Side-chain chemistry of a minibinder against a polyketide cyclase family protein

A surface that mixes oily side chains, glycines and charged groups poses a problem of both shape and solvation: a binder must cover nonpolar atoms closely without leaving polar ones cut off from water or a partner. The site considered here, on a protein of the polyketide cyclase / dehydrase and lipid transport family, presented such a mixture across its helices and loops. All structures and binding effects described below were predicted by computation, and none was measured in a laboratory.

Target sequence: MHQPEDELLAEALGRINYGGKIASRFLKNDISEFDSELQLGFGPALERVRTVLVELAPGARPELEAAGTDRVTLRVLTGGGALNLNPVVVTVEVTRSGEQTTAVHVRAIAKEGLIKQRAGQKTAERVAALLNGAGPSR

Starting minibinder, 75 residues: SLTEKQKELKEMYEYASLARKDPKAFIKKAKKKLIEEKGYSPENAQKIAEGLAIMYGLMADELAKEFKRELKKSQ

This is the structural model for those sequences.
Amino acid sequence: MHQPEDELLAEALGRINYGGKIASRFLKNDISEFDSELQLGFGPALERVRTVLVELAPGARPELEAAGTDRVTLRVLTGGGALNLNPVVVTVEVTRSGEQTTAVHVRAIAKEGLIKQRAGQKTAERVAALLNGAGPSR
Amino acid sequence: SLTEKQKELKEMYEYASLARKDPKAFIKKAKKKLIEEKGYSPENAQKIAEGLAIMYGLMADELAKEFKRELKKSQ
């Protein structure tokens, strides 16, 4: 489930003001997820993911949610839209799949508000582009 | 024409202006949209609309400034 992500989103909206906190308790989630496989060993793939998350949320540090020998989960809160009114939590699970291959699961989650922003979808698409080297940074 | 970001900010600014000037009208409009377009129950839509009236109303001046700043980038 999305319990830690829900709490991060509620905190982000509440940081705007108390009206945001009230609304966040009842707003639905806009969730976008995808899987990808990088043609990189686990270490280089993890570094690629970390770099992508730093690019996505400048000034934020990806939080290590869980770590194991074959699996790492990273999470970042990115500022969403004007005045951070549409924050997005991005969670990436990096899993060793072979000696030179690594599975990546990405989940982008935001609160669905009055304005159709599709922040989760747009953020997931940006992460996908950056992972494939099509984004603004290499 | 307006960029995607400018359209988004314009819509936010318009909601915020309404929330500050006439919070009851904002709540009615927002609740209707939440029920009809987003599938919320009337009870939850009311609670969300009340929270958003506060949020947008308190941010109205800052949203107006940000929208004006964003418009200048395309001129």

Each step introduced one mutation into the binder and compared the variant with the parent, meaning the best design up to that point. A mutation was carried forward only if it improved on the parent.

1. L52N replaced Leu52 in binder helix 3, which lay against the target's Ala23 and Leu114. The mutation was predicted to weaken binding greatly. The variant could not be placed reliably on the target. Asparagine is close to leucine in size, so the likely cause was its polar amide, which is costly to bury between nonpolar groups.

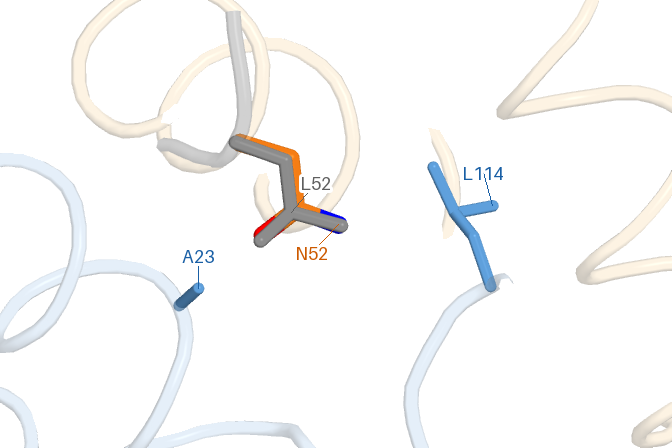
L52N is overlaid on the parent's pose, with the old side chain gray, the new one orange, and target residues Ala23 and Leu114 blue. The close-ups each come from a single predicted structure, whose polar contacts are dashed; some don't hold up in repeat predictions, and the text doesn't count them.

2. I48Q changed Ile48, one turn earlier in helix 3, where it contacted the target's Phe26 and Leu27. A large predicted loss followed. No dependable model of the complex emerged, but glutamine was probably a poor substitute for a branched hydrocarbon against these two oily side chains.

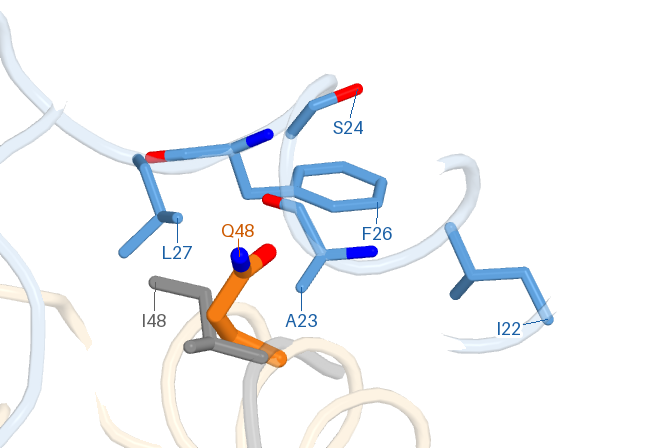
I48Q is superimposed on the parent's pose near target residues Ala23, Phe26 and Leu27.

3. L58A shortened Leu58 of helix 3, which rested on the target's Asn17. Predicted binding was essentially unchanged. Alanine only grazed Asn17, and binder Met55 lost its contacts with target Ile16 and Gly19 and its backbone hydrogen bond to Asn17. Leucine's contact with a polar loop residue apparently contributed little.

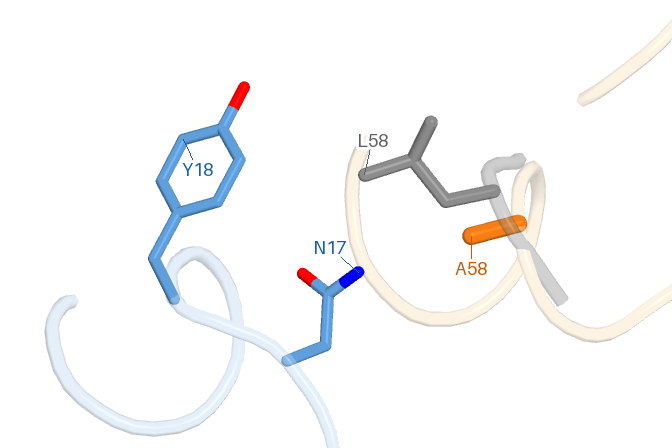
L58A is shown beside target residues Asn17 and Tyr18.

4. I54E put an acid in place of Ile54, a helix 3 residue touching the target's Tyr18 and Gly19. The modelled interaction stayed about as strong. Glu54 contacted target Asn17 and Gly19 and hydrogen-bonded to the Gly19 backbone, while contacts shifted along the binder's other helices. The new polar interaction may have offset the lost nonpolar packing.

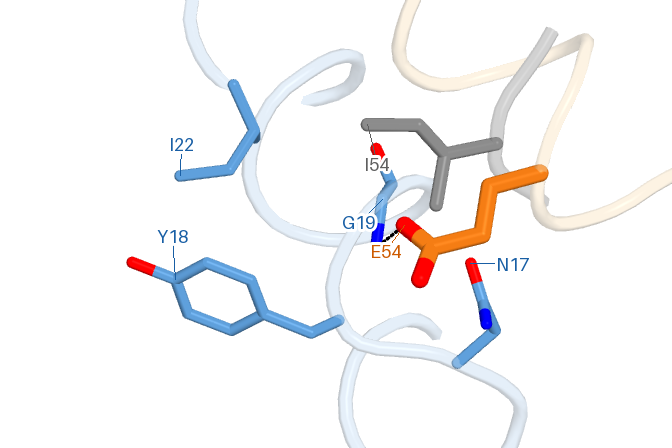
I54E appears with target residues Asn17, Tyr18, Gly19 and Ile22.

5. M55N altered Met55 of helix 3, which touched target Ile16, Asn17, Gly19, Gly20 and Leu85 and made a backbone hydrogen bond to Asn17. The variant was predicted to bind about as well as the parent. Asn55 no longer reached Ile16 or Leu85, but it stayed against the glycines and hydrogen-bonded to Asn17, which perhaps compensated.

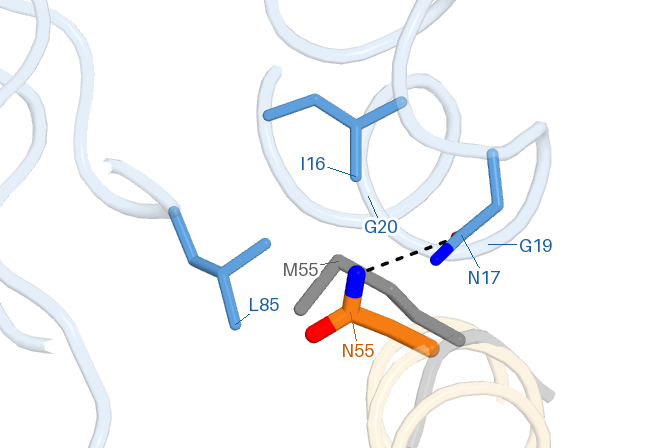
M55N is drawn among target residues Ile16, Asn17, Gly19, Gly20 and Leu85.

6. A30F enlarged Ala30 of helix 2, a neighbor of the target's Leu114. There was no appreciable predicted gain or loss. Phe30 met the same leucine. Elsewhere, contacts were traded: binder Tyr56 reached target Leu85, for example, while binder Glu8 lost target Gln117. There seemed to be room for a ring, but no new partner for it.

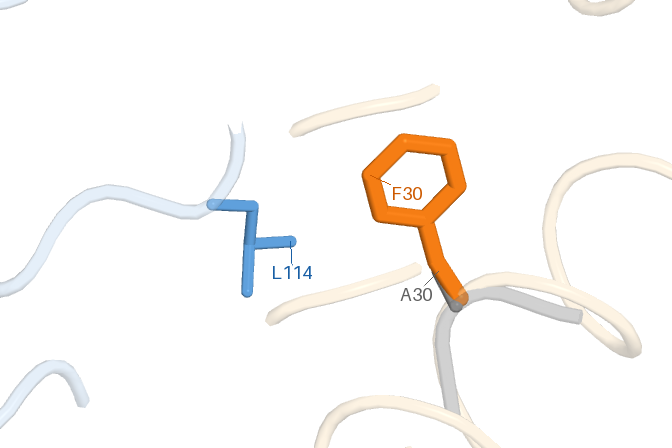
A30F is shown next to target Leu114.

7. F26Y added a hydroxyl to the binder's own Phe26, another helix 2 residue against target Leu114. Modelled binding held level. The tyrosine made only marginal contact with Leu114, and target Glu112 exchanged a salt bridge with binder Lys38 for a hydrogen bond with binder Tyr40. The other side chains surrounding Leu114 may have cushioned the change.

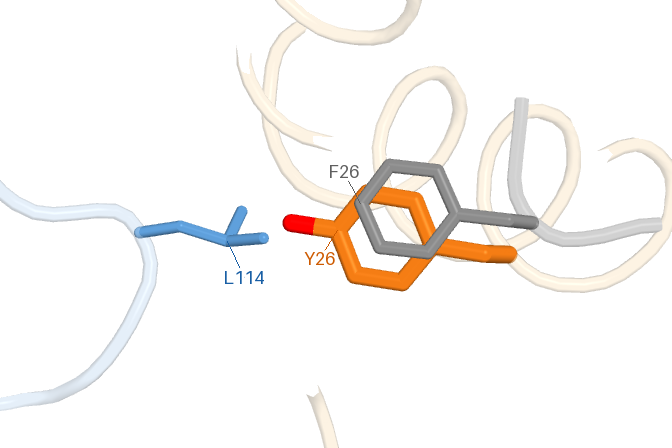
The binder's F26Y mutation appears with target Leu114.

8. G51K gave a side chain to Gly51 of helix 3, which lightly brushed the target's Gly19, Gly20, Ile22 and Ala23. The variant was predicted to bind far worse. Its position on the target was uncertain, so no new contacts could be assigned. A long, charged residue probably could not fit where the two helices approached so closely.

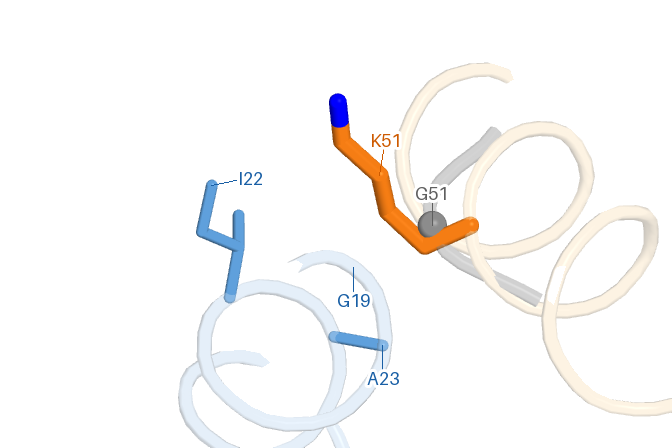
G51K is drawn with target residues Gly19, Ile22 and Ala23.

9. G51L placed leucine at the same glycine, facing the same target helix. The modelled interaction became much weaker. Leu51 contacted target Gly19, Ile22, Ala23 and Phe26, but binder Ile48 lost target Leu27 and binder Leu52 lost target Ala23. Since charged and nonpolar replacements both fared badly, bulk was the likely problem, wedging the neighboring residues away from their partners.

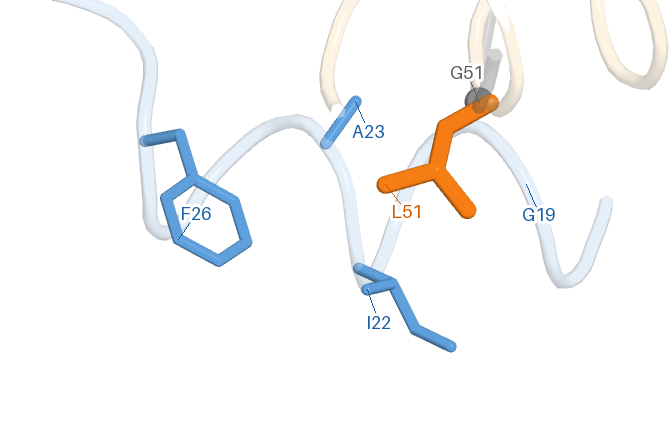
G51L is shown with target residues Gly19, Ile22, Ala23 and Phe26.

10. Y40L replaced Tyr40, in the loop between helices 2 and 3, which lay against target Leu27 and Lys28 and hydrogen-bonded to the Lys28 backbone. The predicted loss was large. No trustworthy bound arrangement was found. Leucine has neither a broad ring nor a hydroxyl, and either absence could have been responsible.

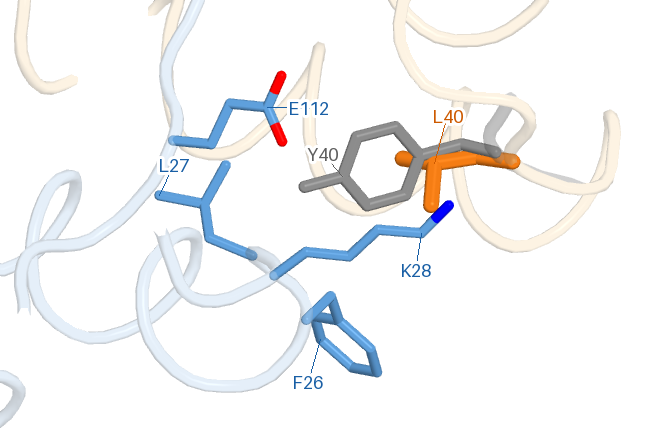
Y40L is laid onto the parent's pose beside target residues Phe26, Leu27, Lys28 and Glu112.

11. L63I exchanged Leu63 of helix 3, in contact with the target's Leu83 and Leu85, for its isomer. The mutation was predicted to strengthen binding, and this variant became the parent. Ile63 packed against Leu83 alone, so the contacts did not explain the gain. Branching nearer the backbone may have suited the shape of this target loop.

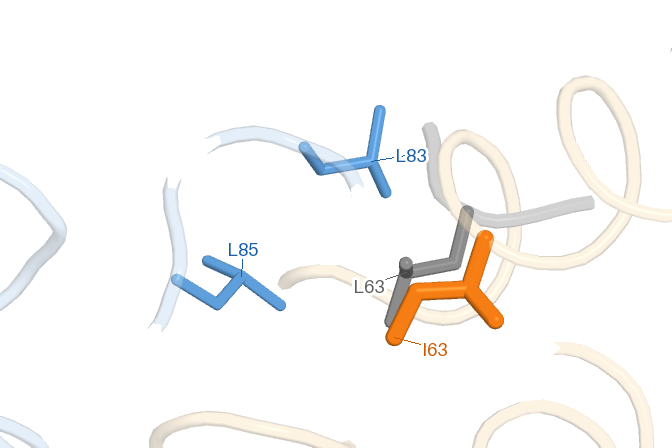
L63I appears beside target residues Leu83 and Leu85.

12. M59L changed Met59 of helix 3, which in the new parent touched target Ile16 and Leu85. Predicted binding remained much the same. Leu59 kept Leu85 but no longer reached Ile16, suggesting that a shorter nonpolar side chain was sufficient here.

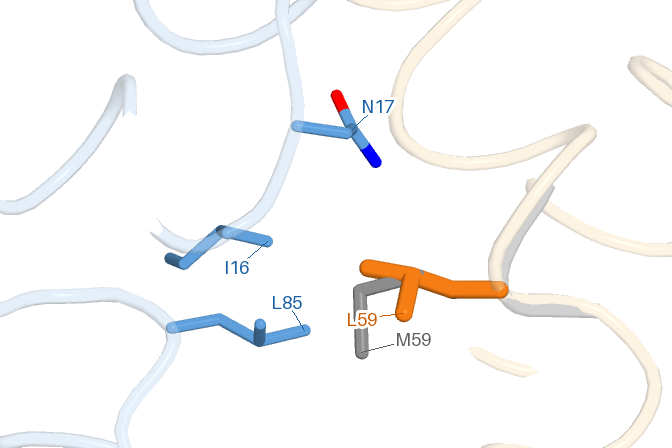
M59L is drawn with target residues Ile16, Asn17 and Leu85.

13. I63Q substituted glutamine for the binder's Ile63, which rested against target Leu83. Binding was predicted to weaken sharply, so isoleucine stayed. Gln63 scarcely reached Leu83 or Leu85. Farther away, binder Lys33 lost its hydrogen bond to the target's Leu114 backbone, and binder Lys38 its packing against target Glu112. Taken with step 11, this suggested that the leucine-bearing loop needed a well-fitted nonpolar partner.

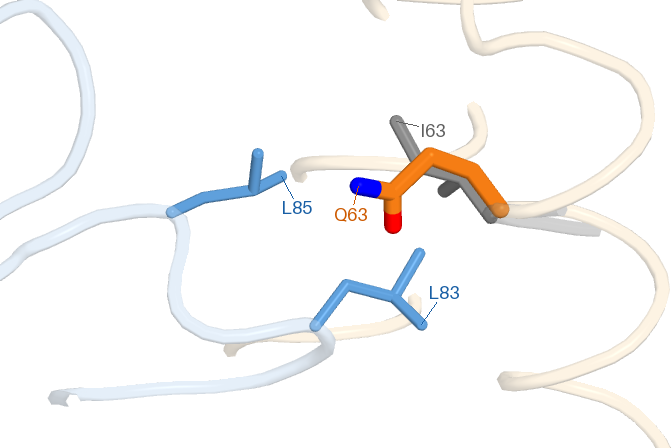
I63Q is shown near target residues Leu83 and Leu85.

14. K47Q removed the charge from Lys47 of helix 3, which lay along the target's Phe26. The modelled interaction was neither clearly stronger nor weaker. Gln47 preserved the contact, probably because the ring could rest on the methylene groups of either side chain, whatever its tip carried.

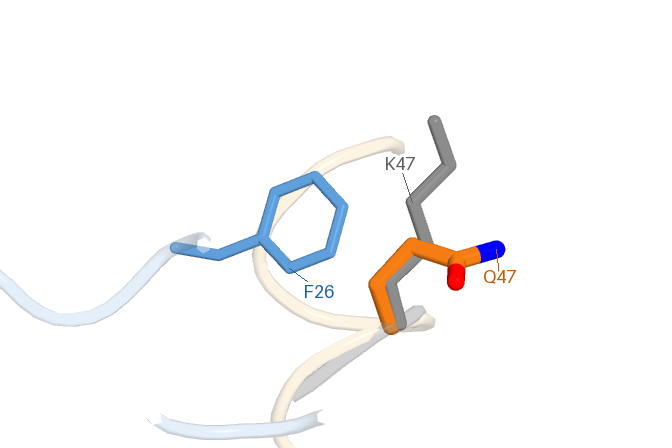
K47Q appears next to the target's Phe26.

15. M55F introduced a ring at binder Met55, which in this parent touched target Ile16, Asn17, Gly19 and Gly20 and made a backbone hydrogen bond to Asn17. The variant was predicted to bind better and became the parent, retaining Ile63. Phe55 kept the hydrogen bond and the contacts with Ile16 and both glycines, and it also reached target Leu13 and Leu85. Binder Ile63 now met Leu85 too. Asparagine had been tolerated here, so nonpolar bulk seemed optional, but a broad, rigid ring probably covered this patch more fully than either alternative.

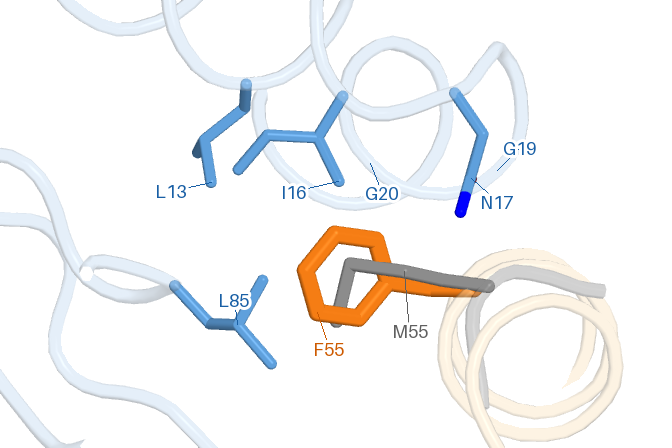
M55F is drawn among target residues Leu13, Ile16, Asn17, Gly19, Gly20 and Leu85.

16. E62R reversed the charge of Glu62 in helix 3, by then only in glancing contact with target Leu83. The predicted effect was negligible. Arg62 was just as loosely engaged, which probably explained the indifference to charge. Among the shifts elsewhere, binder Phe55 lost target Leu13, hinting that this contact alone had not produced the gain in step 15.

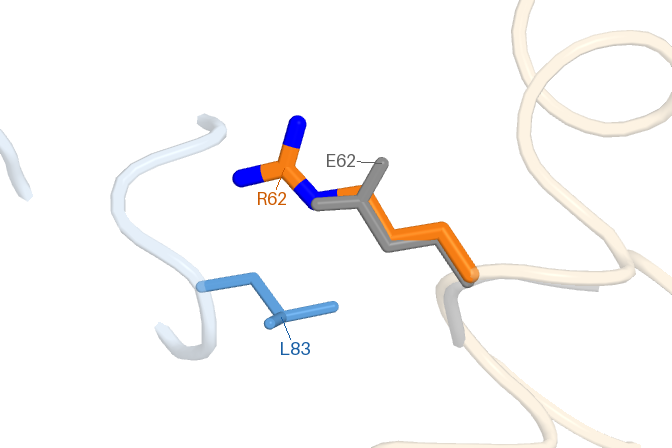
E62R is shown with target Leu83.

17. G39D placed aspartate at Gly39, a binder loop residue that skimmed the target's Lys28. The variant was predicted to bind much like the parent. Asp39 remained at the fringe of Lys28 and formed no salt bridge. Opposite charges that stay well hydrated often gain little from proximity, as may have happened here.

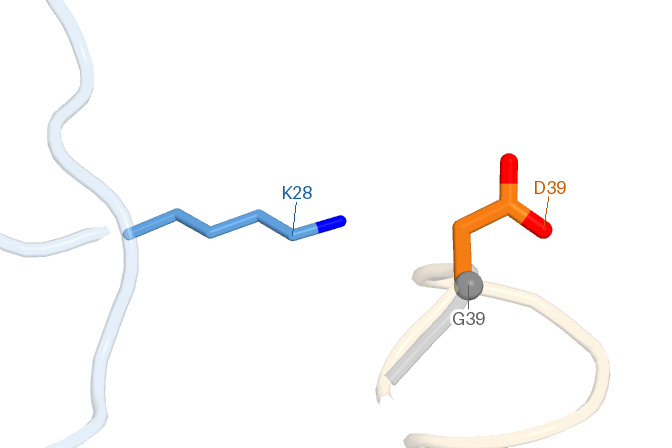
G39D appears beside target Lys28.

18. N44D converted Asn44 of helix 3, which only just reached the target's Phe26, from an amide to an acid. Modelled binding hardly moved. Asp44 made the same faint contact, and its charge presumably remained exposed to water.

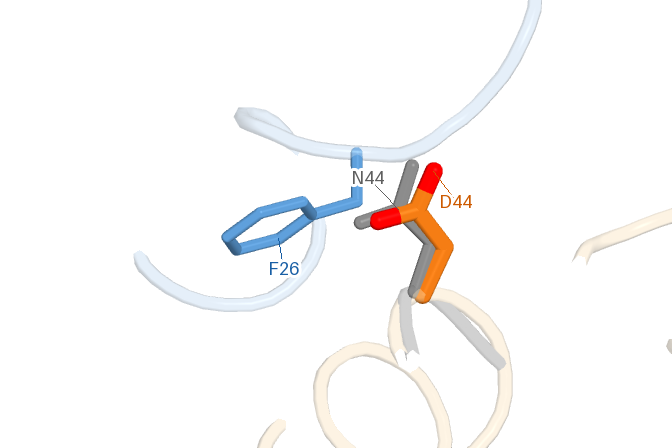
N44D is drawn near the target's Phe26.

The best design overall was the parent established in step 15, carrying M55F/L63I. It was predicted to bind far better than the starting design, and its interface was modelled with confidence.

Final sequence: SLTEKQKELKEMYEYASLARKDPKAFIKKAKKKLIEEKGYSPENAQKIAEGLAIFYGLMADEIAKEFKRELKKSQ

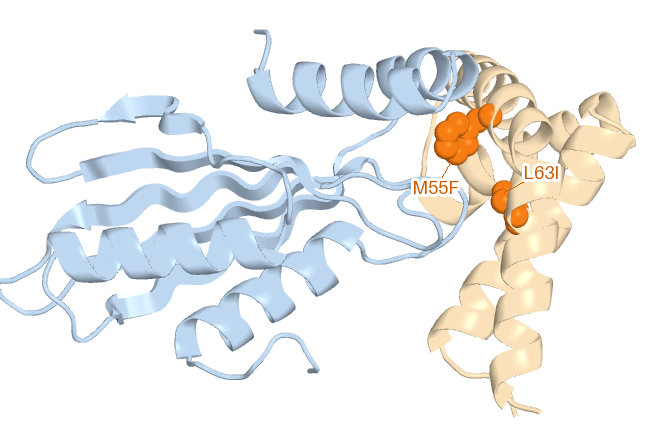
The whole final complex is shown with the target pale blue, the binder pale orange, and the M55F/L63I side chains as orange spheres.

Overall, the predictions favored a closely fitted, largely nonpolar face on binder helix 3. Ile48 covered the target's Phe26 and Leu27, Leu52 bridged target Ala23 and Leu114, and position 63 met target Leu83 and Leu85, with isoleucine preferred to leucine. Phenylalanine was the best residue tried at position 55, where it spanned the target's glycines and nearby aliphatic side chains. Glycine was favored at position 51, apparently to let the helices approach, and tyrosine at position 40, where it combined packing with a hydrogen bond to the target's backbone.

Around these positions, binder helices 1 and 2 covered target Leu114 and Ile115 and supplied salt bridges, although most of their residues went untested. Binder positions 26, 30, 39, 44, 47, 54, 58, 59 and 62 each accepted the one replacement tried, and no change of charge brought a predicted gain. The changes to avoid, according to the predictions, were polar amides at positions 48, 52 and 63, a bulky side chain at position 51, and the exchange of Tyr40 for an aliphatic residue such as leucine.